The target is a DUF4412 domain-containing protein from a Candidatus Diapherotrites archaeon.

Target sequence: MSGTPQEYRLQAKMTMGMNGETLLDQYFKGGKMRRLDGQSSGDGLNTNSRMFFLQNGGTVFCSTREGTETCFKVAPQNDEQSPAQFDAKAYAPKPEDYQLGNFTLAPLPPRMVAGESTICYKVTYAKEKVSEMSACYTPDGIAMYLEMTGPESSIHFEAQRLERRVNDADLVPPPAQSMEDLYKGISN

Starting minibinder: DEIIEKFFKRREAFKDIQKVIKKADELIDLIEKNPDLKEKEKKKEKLLIELKEEAKILYKIMYFLSL

Co-folded model of the target and the binder:
């Protein structure tokens, strides 16, 4: 398969600097991200967030605190292109980025991540700061591993489980308060 | 020039997260500017502040995953 992945759910762990661990759950369908969950635990409190990217271009963002989830909805905006979905193809490095010298790529040995064969690269950004990234992708472009060390932060990202099917029920947001209606109700 | 513009367009995929952050900021500002609303919406304002910070974290994550 040489194209953009059409459907998958990816569960991963991510550490950024000293901030502890975030558990991520990414849902792609139709070649676009439809939902992103984040769960962090740092100081004895669990925080859970779920973000739904709706097909109409709207967004629902939910946060769970002490067992209670509250959701807010933002309507699509028509002043710009439809912003509805992340395009999975937009996240992969492209030949023109390399040709312009914005970064360099060097192959690394292949790696198995979460039971998937991956193709790995060392990515070096050439600008004012030297930053290095090791990144591993499935052949169809799913990011499974990222290790980045830079002057301001370090990042470790590692997939735990990849499923090549997304249940449509998981893409339905909970009831949400419209942020636009809240603005109208509050504005005087 | 062209690669910078193309890179910027790829980052527009995160506009939905930025919209949530922006709308949360606007609601927080409205609540804080009105003493009556600040008292009535105290829990909601706290949740909006927390939601904004979580959205910022998710935005950073998505940015790095898009590299």

No assay is involved here: every structure is modelled, and every outcome is a computed judgement of the predicted interface.

The first variant puts serine in place of Asp1 at the binder's N-terminus. The starting design has no reliable docking arrangement, so no contacts can be assigned to the aspartate. Once serine is in the sequence, predicted affinity is higher. Ser1 makes no consistent contact with the target, so the interface doesn't explain the gain, though serine is a good helix cap and may steady the first helix. This becomes the current lead.

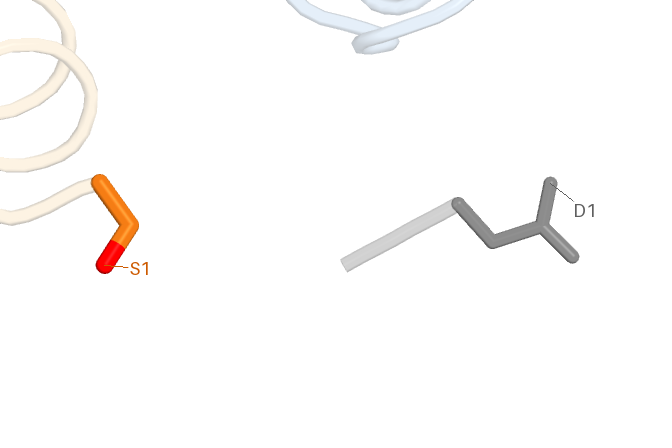
Serine in place of Asp1, with the old binder laid onto the new pose and the old side chain gray, the new one orange, and no target residue (blue in other close-ups) near enough to draw. Dashes in these pictures mark polar contacts in a single prediction; some don't hold up in repeat predictions, and the text doesn't count them.

Next is histidine in place of Lys56, a second-helix residue with no regular partner on the target. Predicted affinity stays about where it was. His56 rests against the target's Tyr91, and binder Ile57 picks up target Leu45, but these additions apparently count for little. Lys56 stays.

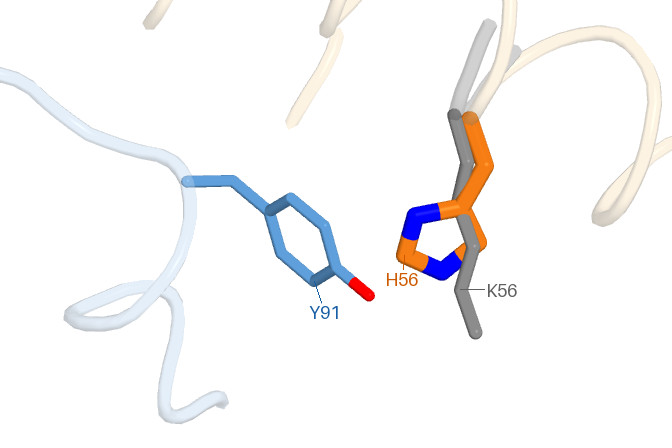
Histidine in place of Lys56, with target Tyr91.

Arginine in place of Glu26 reverses a charge in the first helix, where the glutamate only grazes the target's Tyr183. Modelled affinity after this mutation is reduced, and the binder no longer docks convincingly. So light a contact hardly accounts for that. The charge may matter, but the cause is unclear, and Glu26 is retained.

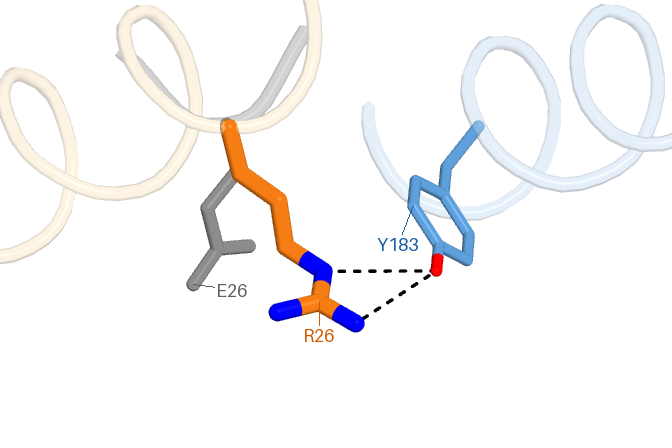
Arginine in place of Glu26, with target Tyr183.

Aspartate in place of Ile61 changes a second-helix residue that lies against the target's Met14 and Leu24. In the modelled complex, this is roughly affinity-neutral. Asp61 keeps both neighbours and adds target Thr22, while contacts elsewhere are reshuffled, including the loss of a salt bridge from binder Glu12 to target Lys32. A charge beside greasy side chains is usually costly, so this spot may be partly open to water. The current lead keeps isoleucine.

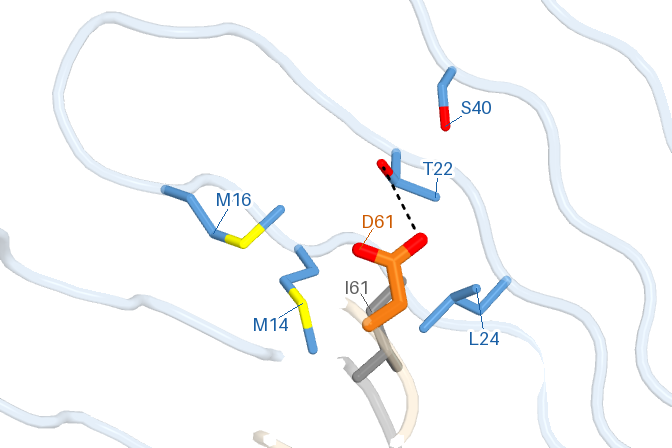
Aspartate in place of Ile61, with target Met14, Met16, Thr22, Leu24 and Ser40.

Back in the first helix, leucine goes in place of Asp29, which just brushes the target's Gln85. With leucine in the sequence, affinity is expected to be lower, and the model finds no dependable pose. Leucine may be a poor match for a polar edge of the interface, although the contacts offer little evidence. The mutation is dropped.

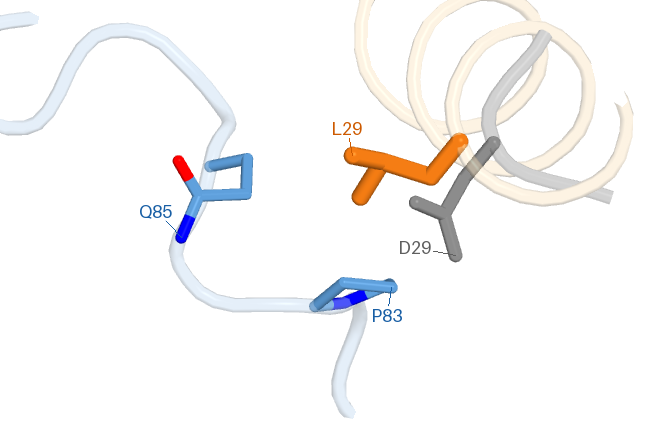
Leucine in place of Asp29, with target Pro83 and Gln85.

Two first-helix mutations come together: asparagine in place of Lys6, which sits against the target's Gly141, and lysine in place of Phe8, which leans on the target's Tyr98. The pair leaves predicted affinity essentially as is. Asn6 hydrogen-bonds to the Gly141 backbone, whereas Lys8 has no lasting contact, and binder Leu58 loses target Leu36. Gains and losses could be cancelling, or both mutations could be minor. Neither is adopted from this variant.

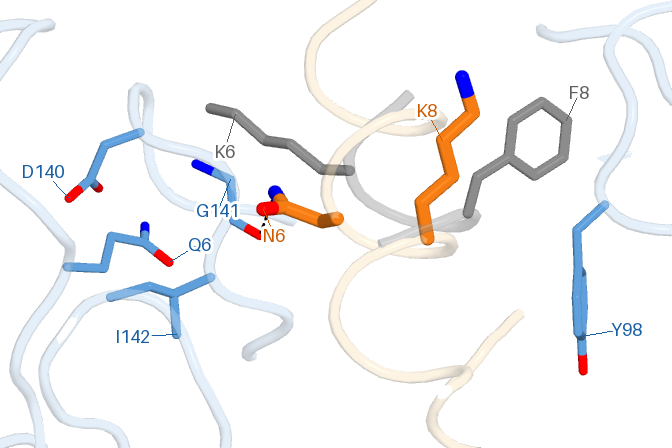
Asparagine in place of Lys6 and lysine in place of Phe8, with target Gln6, Tyr98, Asp140, Gly141 and Ile142.

Near the end of the second helix, leucine in place of Phe64 is combined with aspartate in place of Leu65. Phe64 nestles against the target's Met148 and Ile155, and Leu65 against its Phe157. Predicted affinity after the two mutations is sharply reduced, with no credible complex. Shrinking one hydrophobic side chain and charging the next probably spoils the fit to these nonpolar strand residues, but this variant can't divide the blame. Both are discarded.

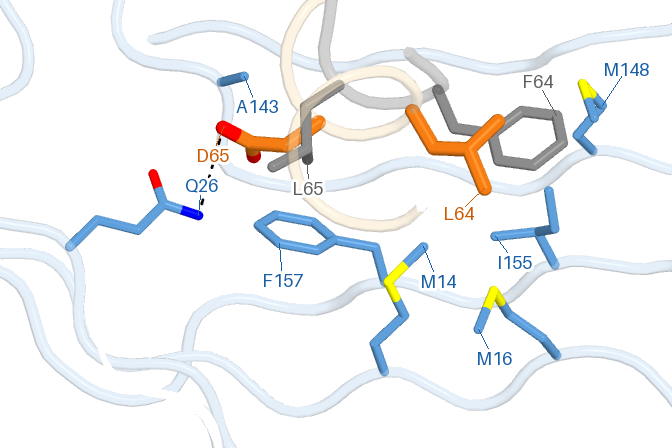
Leucine in place of Phe64 and aspartate in place of Leu65, with target Met14, Met16, Gln26, Ala143, Met148, Ile155 and Phe157.

Glutamine in place of Lys23 alters a first-helix residue that touches the target's Val74, Met179 and Glu180. This is an affinity-reducing change in the model, and the placement of the binder becomes uncertain. Lysine plausibly suits the site by laying its carbon chain along valine and methionine while holding a positive charge near the glutamate. Glutamine is shorter and neutral. Lys23 remains.

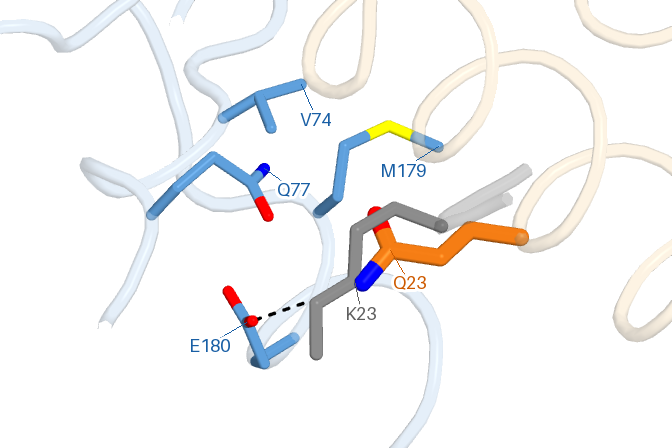
Glutamine in place of Lys23, with target Val74, Gln77, Met179 and Glu180.

Another pair is tyrosine in place of Leu27 and isoleucine in place of Leu47. In the first helix, Leu27 meets the target's helical residues Met179, Leu182 and Tyr183, and in the second, Leu47 meets its strand residues Thr70 and Phe72. Once both are in, computed affinity is lower and no trustworthy pose emerges. Tyrosine may be too bulky, or isoleucine's branch near the backbone may fit badly, and the two effects can't be separated. The current lead keeps both leucines.

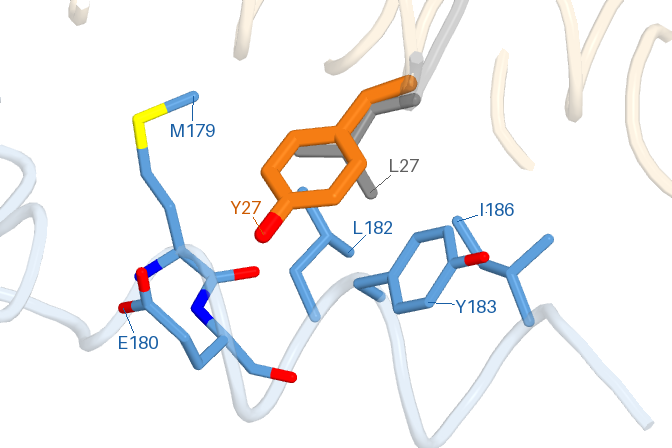
Tyrosine in place of Leu27, with target Met179, Glu180, Leu182, Tyr183 and Ile186.

Leucine in place of Lys44 changes a second-helix residue that touches the target's Leu182. This improves predicted affinity. Leu44 reaches both Leu182 and Phe72, so it probably helps by joining two nonpolar target residues without bringing a charge along. The gain comes even though binder Ile4 loses some packing and the Glu12 salt bridge disappears. This is now the current lead.

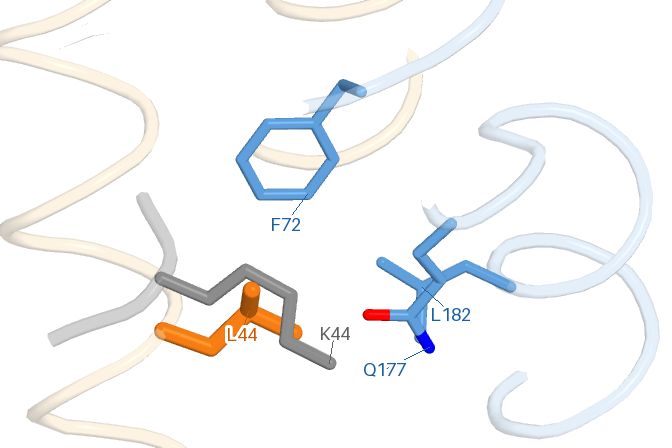
Leucine in place of Lys44, with target Phe72, Gln177 and Leu182.

Asparagine in place of Lys6 returns, this time with phenylalanine in place of Leu58. Lys6 now only skims the target's Gly141, while Leu58, in the second helix, sits on the target's Leu36, Met51 and Phe61. Modelled affinity after these mutations is improved. Phe58 keeps all three partners and extends to Asp37, Gly38 and Ser49, suggesting that the ring fills spare room on the sheet. Asn6 again bonds to the Gly141 backbone, and binder Glu54 gains a hydrogen bond to target Ser49. Neither mutation is tested alone, so the credit belongs to the pair, and both are carried forward.

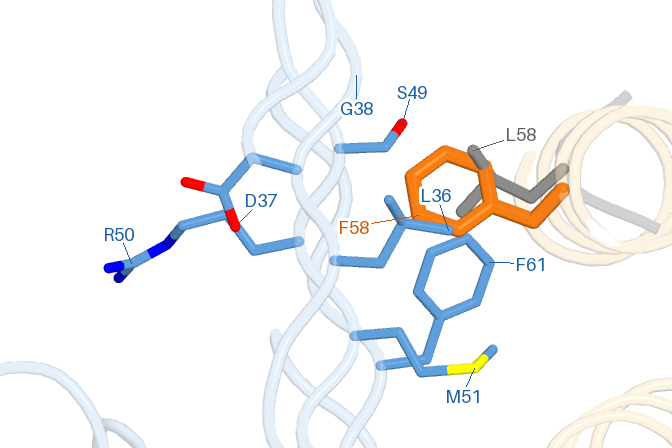
Phenylalanine in place of Leu58, with target Leu36, Asp37, Gly38, Ser49, Arg50, Met51 and Phe61.

Leucine in place of Phe64 is now tried alone. In the current lead, the ring contacts the target's Met14, Met148 and Ile155. For the complex, this is predicted to be an affinity-reducing change. Leu64 touches the same three residues, and a few contacts even appear elsewhere, so a list of neighbours doesn't explain the loss. A broad aromatic face may simply fill the space better. This mutation could thus account for part of the earlier drop with Asp65, and Phe64 stays.

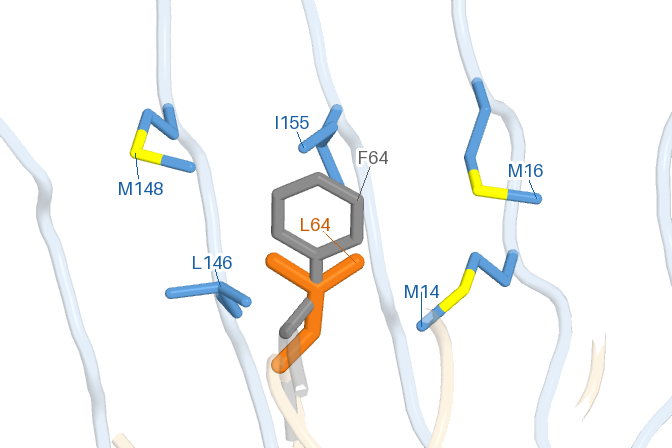
Leucine in place of Phe64, with target Met14, Met16, Leu146, Met148 and Ile155.

Valine in place of Ile57 trims a second-helix side chain that hardly reaches the target's Met16. With valine there, expected affinity is much the same. Val57 makes only glancing contact with Met16 and target Leu45, which suggests that the missing methyl group was doing little. The current lead is unchanged.

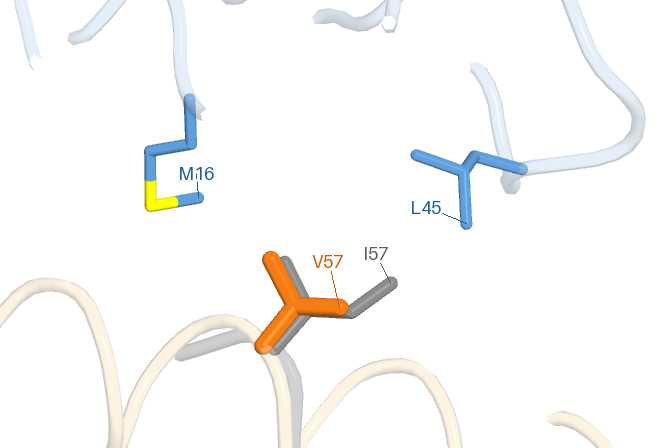
Valine in place of Ile57, with target Met16 and Leu45.

At the binder's C-terminus, valine goes in place of Leu67, which rests on the target's Met133. This leaves modelled affinity about as it is. Val67 keeps Met133, adds target Pro93 and forms a backbone hydrogen bond to target Tyr137. The chain end seems able to accommodate either aliphatic residue, and leucine is kept.

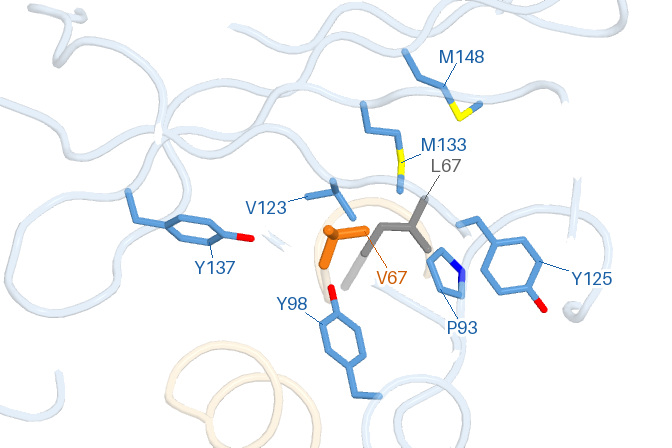
Valine in place of Leu67, with target Pro93, Tyr98, Val123, Tyr125, Met133, Tyr137 and Met148.

Proline in place of Glu2 changes the start of the first helix, where the glutamate makes only faint contact with the target's Pro139. Predicted affinity after this mutation is greatly improved. Pro2 lies against target Tyr137. Further along, binder Lys9 gains packing on target Phe28 and a backbone hydrogen bond with Met33, and binder Arg10 bonds to target Gln26. Proline is well tolerated in a helix's first turn and pairs well with aromatic rings, so it may both anchor this end and seat the residues that follow. This becomes the current lead.

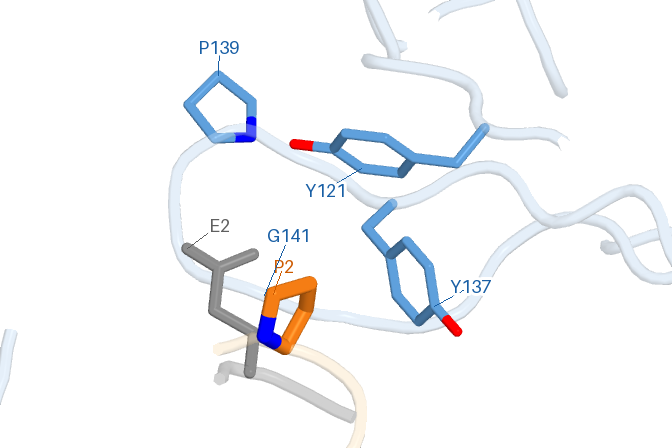
Proline in place of Glu2, with target Tyr121, Tyr137, Pro139 and Gly141.

Next door, methionine in place of Ile3 changes a side chain tucked against the target's Tyr98, Phe103 and Val123. In the model, this is close to affinity-neutral. Met3 keeps Phe103 and trades the other two for Leu105 and Tyr137, apparently swapping one hydrophobic fit for an equivalent one. Ile3 is retained.

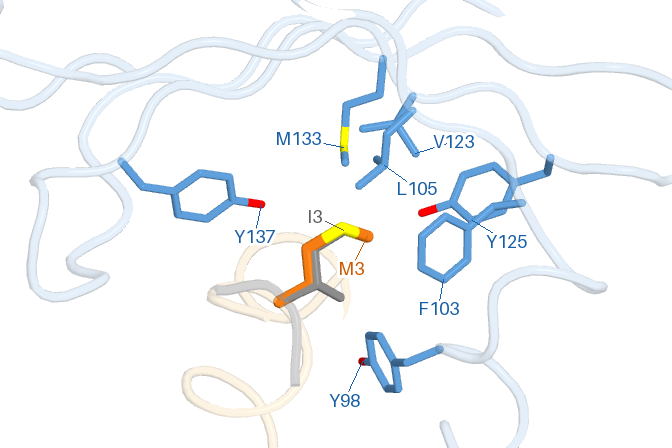
Methionine in place of Ile3, with target Tyr98, Phe103, Leu105, Val123, Tyr125, Met133 and Tyr137.

The best design overall carries Ser1, Pro2, Asn6, Leu44 and Phe58. It is predicted to bind far better than the start, and its modelled interface is confident.

Final sequence: SPIIENFFKRREAFKDIQKVIKKADELIDLIEKNPDLKEKEKKLEKLLIELKEEAKIFYKIMYFLSL

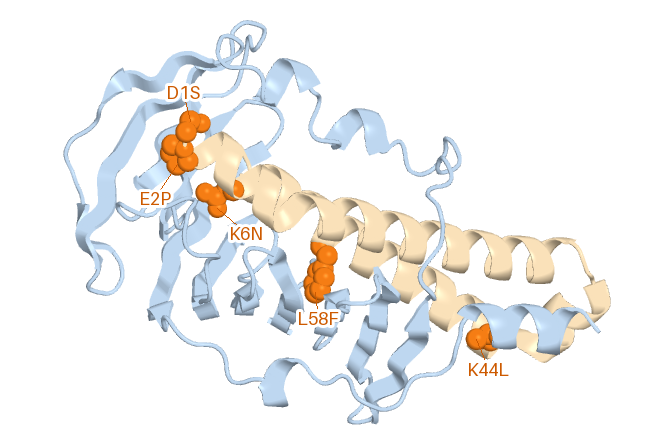
The whole final complex, with the target pale blue, the binder pale orange and the side chains that differ from the start as orange spheres.

For this target, the predictions favor extensive nonpolar packing from both binder helices. At the N-terminus, that means proline at position 2 against the target's Tyr137 and a hydrophobic residue at 3 against its Phe103. Leucines at 27, 44 and 47 cover the target's C-terminal helix and the strand bearing Phe72. Phenylalanine is preferred at 64, against target Met148 and Ile155, with Leu65 beside it on Phe157. Phenylalanine also suits 58, over target Leu36, Met51 and Phe61, although its support is shared with Asn6 and that residue's hydrogen bond to the Gly141 backbone.

Among the polar positions, the predictions favor serine at 1, lysine at 23 near the target's Glu180, and the original acids at 26 and 29. Positions 56, 57, 61 and 67 tolerate the substitutions tried without gaining from them. They argue against glutamine at 23, arginine at 26, leucine at 29, tyrosine at 27 together with isoleucine at 47, and leucine at 64, above all when it is combined with aspartate at 65.